# Interface mutations in a nanobody against hydrogenase maturation factor

Target, hydrogenase maturation factor: MEKMYSYKGFEVTVKLLDVRAVSSEFTYGPPVGYVAEARICTAEPRRPIGVPIRLVAEGNRVFGTIDDALAAGFGAAQHAIDDRAAP

Starting nanobody: EVQLVESGGGLVQPGRSLTLSCAASGFDIIFYLMGWYRQAPGKQRELVAAIWFELDYYADSVKGRFTISRDNAKNSIYLQMNSLRPEDTALYYCAAQNNLEDEYKDYWGQGTQVTVSS

A model of the two together, with the target as the first chain:
Amino acid sequence: MEKMYSYKGFEVTVKLLDVRAVSSEFTYGPPVGYVAEARICTAEPRRPIGVPIRLVAEGNRVFGTIDDALAAGFGAAQHAIDDRAAP
Amino acid sequence: EVQLVESGGGLVQPGRSLTLSCAASGFDIIFYLMGWYRQAPGKQRELVAAIWFELDYYADSVKGRFTISRDNAKNSIYLQMNSLRPEDTALYYCAAQNNLEDEYKDYWGQGTQVTVSS
């Protein structure tokens, strides 16, 4: 799942990476949570800024809901954009 | 580049304990499914324990005796092996699997020998 945002002239894409239970054969079943991955690009021309930002919830926990993961990913991107513009 | 280095193996008597360590470099273990595998002579490699974010897994044969743990600051995982039995004798491998991406890539250590014998 991905969601696109605009912030201060940048384009932010937040992708959710599914985390699934572990079994003897590999991870399987429905998602038990999400990791957020934010990517920042300029608008025109569209160019990536920095490396993708991956994040989890506090305590190395995955996000329990899509909404929490998306909000955290967008927030991290906003912070990174704000730091780039800092004097 | 990417490396996984196991240590802590040795010869021990039945009923004793060992701690295995696996130090990772070249990647951040927090985003990988980290696991301990073992292979005894003439047998297939089997998953012993794994840690994946806040989730863990143990093979039935080691439940209650073995504990996997992770230290993100040292980029390392550990296997505490208690109440060791002769059937735990094997070459123990550390492995990392990137199950968050569509492209699947495993990294493996060289292994550390554990021998449980009188």

All structures and binding effects described here are computational predictions, not measurements.

## The CDR loops against the target's strands

The first mutant, F31Y+L33Y+L100F, is predicted to interact more weakly than the starting nanobody, which serves as the template, the best design so far. Originally, binder F31 rests on target V35 and R54, binder L33 on target V22, and binder L100 on target L17. The mutant cannot be placed reliably, and no single mutation can be blamed.

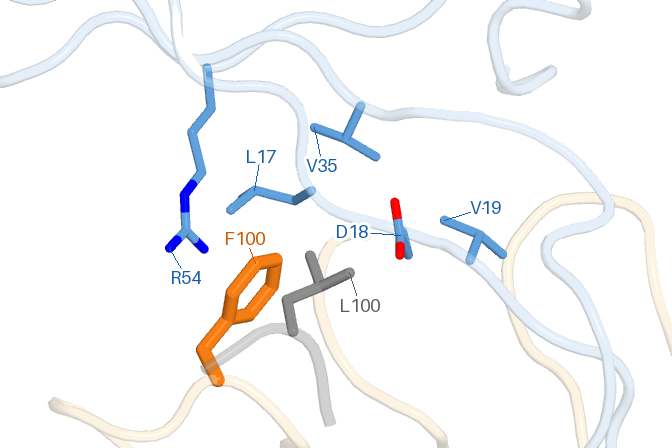
L100F overlaid on the template's pose, with the old side chain gray, the new one orange and target residues, including L17 and V19, blue. These views use one predicted model apiece and draw its polar contacts as dashes; the discussion ignores those that don't recur across predictions.

E54W pushes predicted binding downward. Binder E54 lies against target R61 and hydrogen-bonds to the backbone of target V62, whereas the mutant has no dependable pose. Tryptophan may be too bulky for this polar spot, and it removes a negative charge beside an arginine.

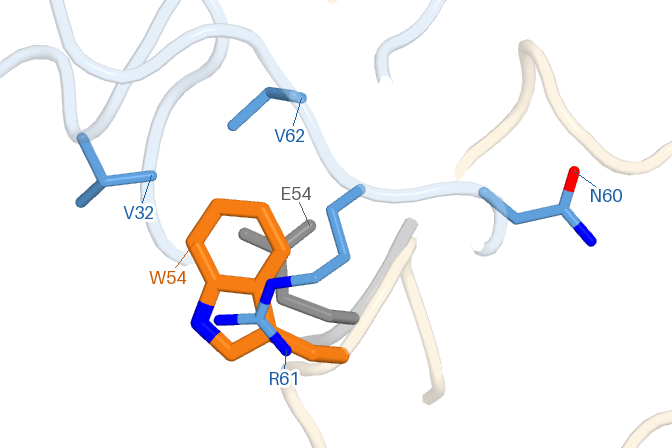
E54W beside target N60, R61 and V62.

Modelled binding strength for F31Q+E54Y+L100Y seems lower than for the template. The mutations alter the side chains facing target V35, R54, R61 and L17, and no clear binding mode emerges. Added polarity at binder positions 31 and 100 could contribute, as could the lost glutamate.

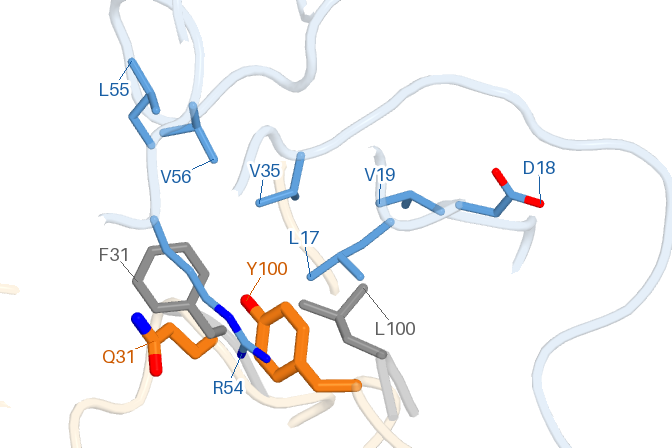
L100Y and F31Q overlaid on the template's pose, near target L17, V35 and R54.

Compared with the template, L100F alone gives better predicted binding. In binder CDR3, the leucine touches only target L17, while the phenylalanine also reaches V19, suggesting that the ring covers this hydrophobic strand more fully. Elsewhere, binder L55 gains contact with target V32, and binder W52 loses its hydrogen bond to the target R20 backbone. This mutant becomes the template.

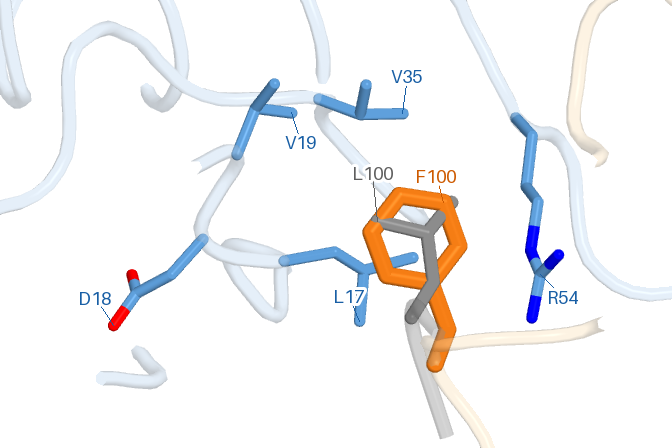
L100F with target L17, V19 and V35.

## CDR2 and CDR3 on the valine-rich surface

After F53Y+L55E+Y57N, the nanobody is expected to bind far more loosely. In the template, binder F53 sits among target V19, V35, V56 and V62, binder L55 meets target V32, and binder Y57 lies along target V22, S23 and S24. Each replacement is more polar, which may disfavor burial, but the new contacts cannot be assigned.

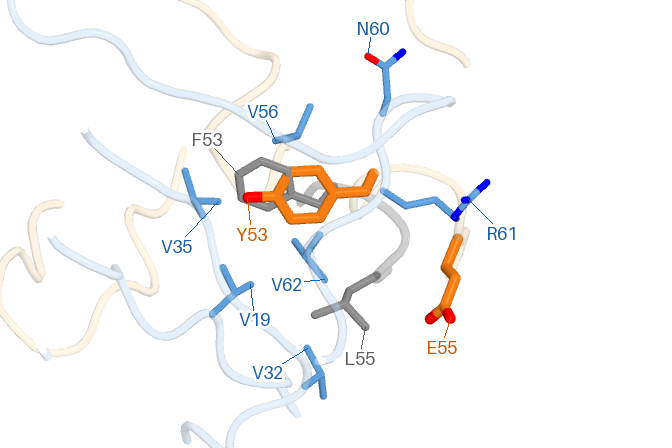
F53Y and L55E near target V19, V32, V35 and V62.

With F53W, computed binding is much worse. The phenylalanine's contacts with the target's valine cluster give way to an uncertain pose. Tryptophan is also aromatic, so its larger size or its polar ring nitrogen is the likely difficulty.

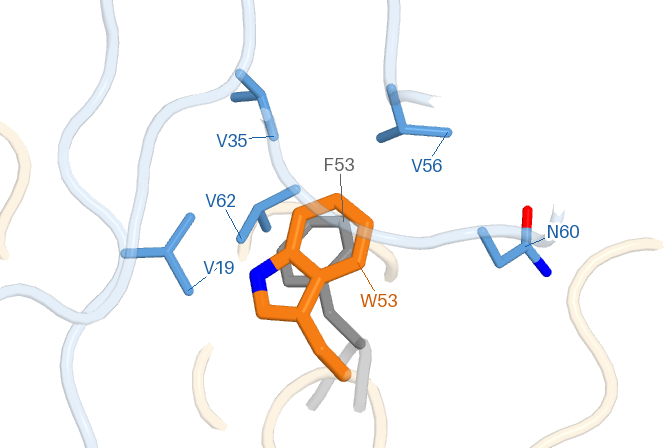
F53W among target V19, V35, V56 and V62.

Relative to the template, F53Y alone makes the predicted interaction far weaker. Only a hydroxyl is added, yet the nanobody no longer docks convincingly. Valine side chains offer no hydrogen-bond partner, and together with F53W this suggests a snug site that accepts neither extra bulk nor polarity.

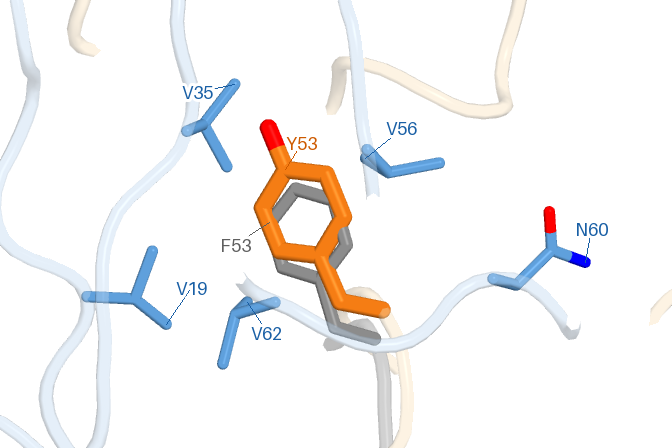
F53Y among target V19, V35, V56 and V62.

F100H drives modelled binding sharply downward. Binder F100 covers target L17 and V19, while the histidine mutant finds no settled position. Its smaller, more polar ring is presumably a poor partner for these aliphatic side chains.

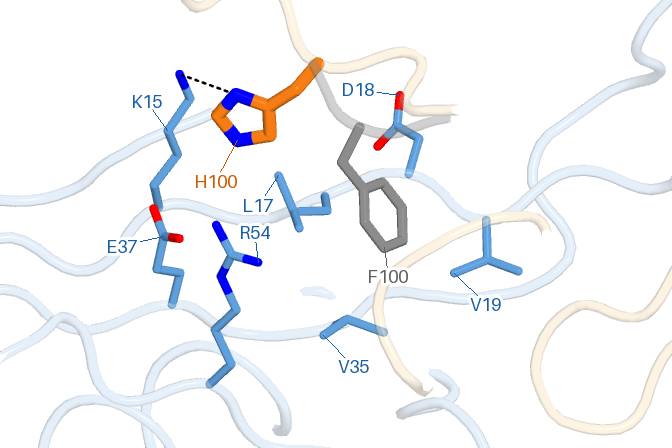
F100H near target L17, V19 and E37.

Predicted affinity for L55N appears lower than for the template. Binder L55 leans on target V32, and where the asparagine would lie is unclear. The two side chains are similar in size, so the cost probably comes from exchanging hydrocarbon for an amide.

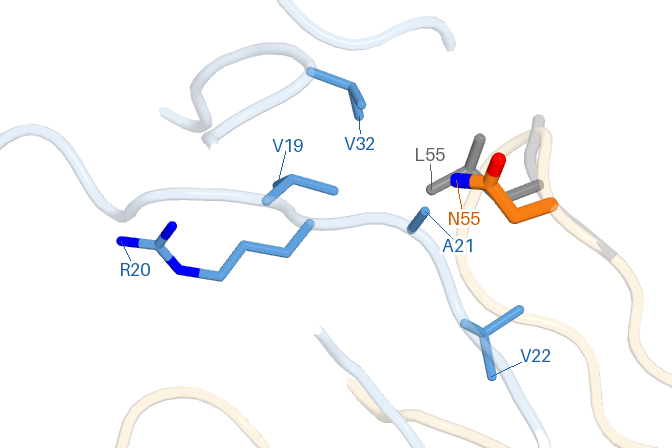
L55N beside target R20 and V32.

Set against the template, N99E comes out better in predicted binding and is carried forward. Binder N99 only grazes target T27, whereas the longer glutamate reaches target L17. Binder F31 adds contacts with target L55 and V56, and binder W52 with target L17, although binder F100 leaves target V19. No salt bridge appears, so the benefit may come from reach and repacking more than charge.

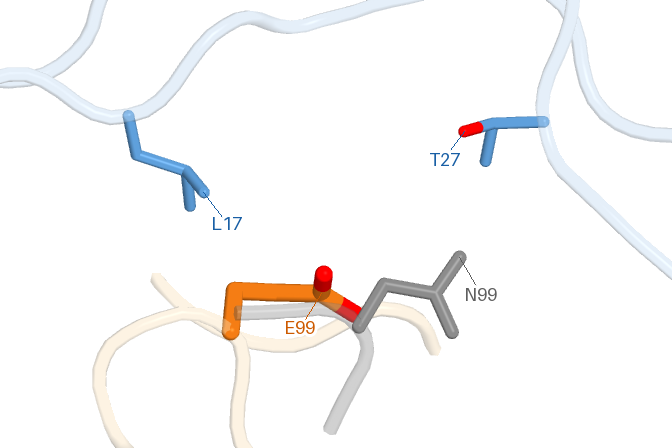
N99E with target L17 and T27.

## Aromatic residues across the CDRs

After I30P+Y32L+F53Y, the nanobody is predicted to hold the target far more loosely. Binder I30 contacts target V56 and N60, binder Y32 just brushes target R54, and binder F53 occupies the valine cluster beside target R61. The mutant yields no trustworthy pose. F53Y, already damaging alone, could suffice to explain this, leaving the other mutations unresolved.

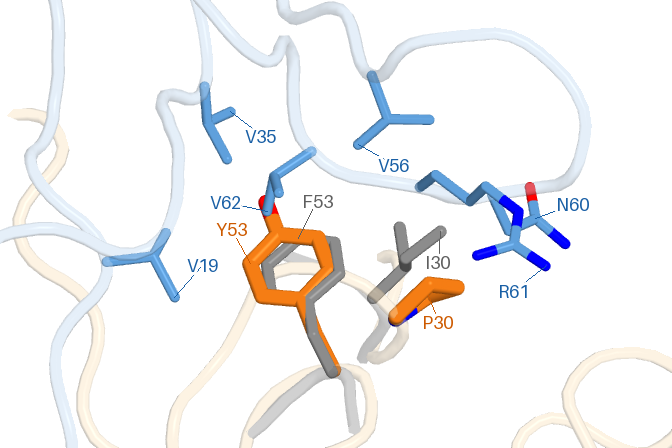
F53Y and I30P overlaid on the template's pose, near target V35, V56 and N60.

Under the reversion F100L, computed binding is essentially unaffected. Binder F100 by now contacts target L17, V35, A36, E37 and R54, with a backbone hydrogen bond to K15; leucine keeps only L17 and V35. Binder F31 and W52 also lose their recent gains, but binder E54 engages target R61 and V62, and binder E99 meets target T27. These shifts may compensate, implying that the ring's advantage depends on its neighbors. The template keeps F100.

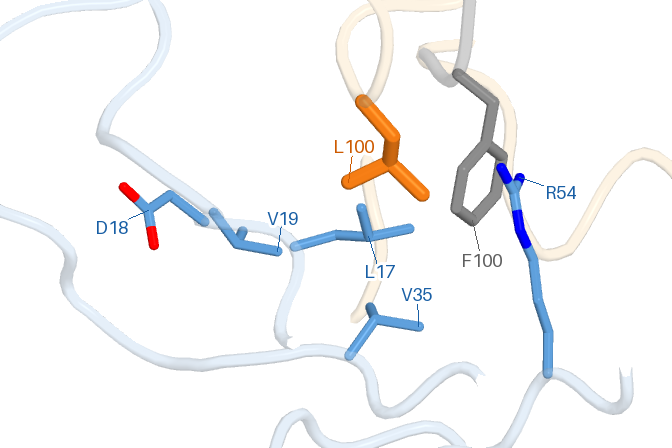
F100L near target L17 and V35, with the old binder overlaid on the new pose.

Relative to the template, W52Y weakens the modelled interaction. Binder W52 spans target L17, V19 and T27, whereas tyrosine touches V19 and V22. Binder E54 gains contacts with target R61 and V62, but binder F31 parts from target L55 and V56, and binder L55 from target R20. The broader indole seems better able to bridge strand and loop.

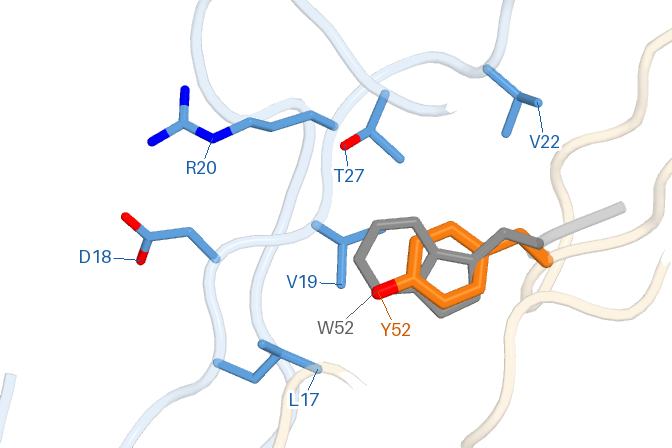
W52Y with target L17, V19, V22 and T27.

## The target loop around V22

Y32W+W52I+Y57L sends predicted binding steeply downward. It enlarges a binder residue that scarcely reaches target R54 and removes the rings lying on target L17, V19 and T27 and on V22, S23 and S24. Losing these flat surfaces is a plausible cause, but the mutant's placement is uncertain and the effects cannot be separated.

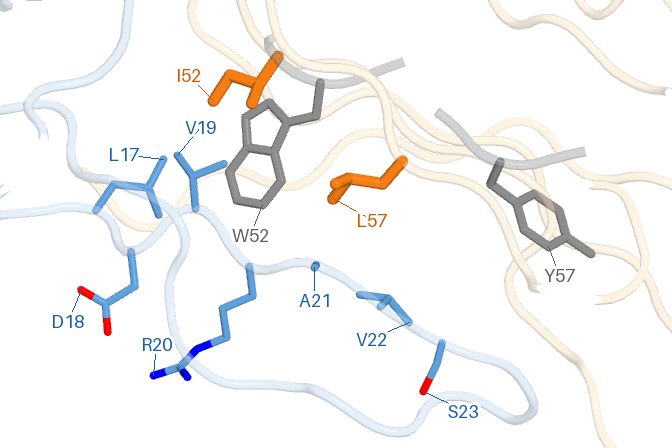
W52I and Y57L near target L17, V19, V22 and S23.

Computed binding strength for L33F looks far lower than for the template. Both side chains touch target V22, but the surroundings change. Binder W52 trades target L17 for A21 and a hydrogen bond to the R20 backbone, and binder E54 gains target R61, while binder I30 and L47 lose target N60 and S24, respectively. The larger ring may lever the nanobody out of position.

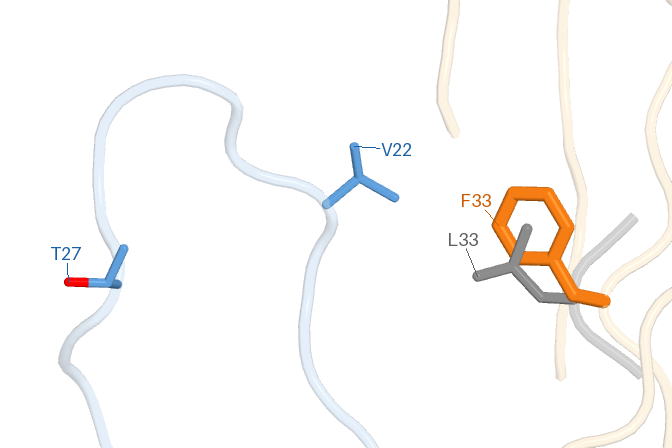
L33F beside target V22 and T27.

In comparison with the template, L33H is predicted to bind worse. Histidine retains the contact with target V22 and nothing changes elsewhere, so the contacts do not explain the result. Taken with L33F, it suggests that leucine fits here better than a flat ring.

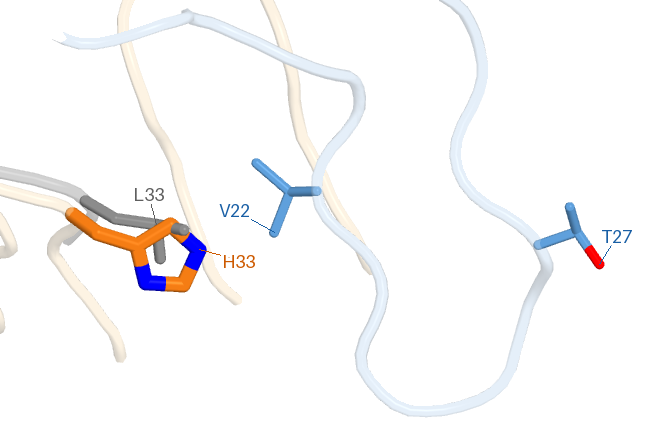
L33H beside target V22 and T27.

## The rim of the interface and the flanks of CDR3

After I30F+L55V+N98D, the nanobody is expected to bind more tightly, and this mutant becomes the template. Binder N98 has no stable partner, whereas D98 forms a salt bridge with target R54. Binder F30 keeps the contacts with target V56 and N60, and binder V55 keeps target V32 but releases R20.

Elsewhere, binder E101 pairs with target R39, and binder W52 and E54 gain target R20 and V62, respectively, while binder F31 loses target V56 and binder L33 loses target V22. Charge pairing is an attractive explanation, but none of these mutations is tested alone.

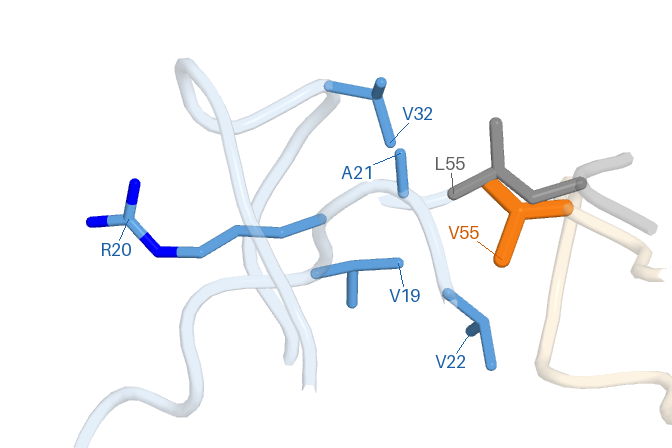
L55V beside target R20 and V32.

With Y104P, predicted binding is about unchanged, and the template keeps Y104. Neither tyrosine nor proline makes lasting contact with the target, which probably explains why so different a side chain is tolerated.

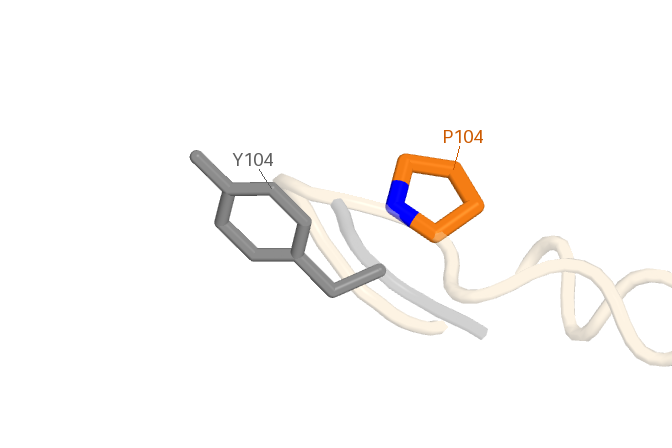
Y104P with the old binder overlaid on the new pose and no target residue close enough to draw.

## The interface as a whole

The best design carries I30F+L55V+N98D+N99E+L100F. Its interface is modelled with confidence, and it is predicted to bind far better than the starting nanobody.

Final sequence: EVQLVESGGGLVQPGRSLTLSCAASGFDIFFYLMGWYRQAPGKQRELVAAIWFEVDYYADSVKGRFTISRDNAKNSIYLQMNSLRPEDTALYYCAAQDEFEDEYKDYWGQGTQVTVSS

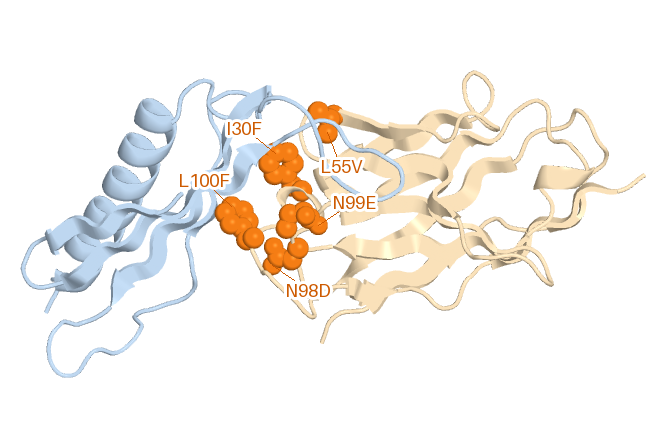
The final complex, with the target pale blue, the binder pale orange and side chains that differ from the start as orange spheres.

The predictions favor a hydrophobic center with closely matched shapes: binder F53 among target V19, V35, V56 and V62, and binder W52 bridging strand and loop. Binder position 100 suits phenylalanine or, in some settings, leucine over target L17, and position 55 suits an aliphatic residue against target V32. Binder F30, F31, L47 and Y57 extend the contact surface, although their individual contributions are untested.

Around this center, the predictions favor acidic binder residues: E54 beside target R61, E99 against target L17, and possibly D98 and E101 paired with target R54 and R39, although E101 also lies near the like charge of target E37. On the binder, they argue against tyrosine or tryptophan at 53, histidine at 100 and phenylalanine at 33 most strongly, and also against histidine at 33, tyrosine at 52, tryptophan at 54 and asparagine at 55.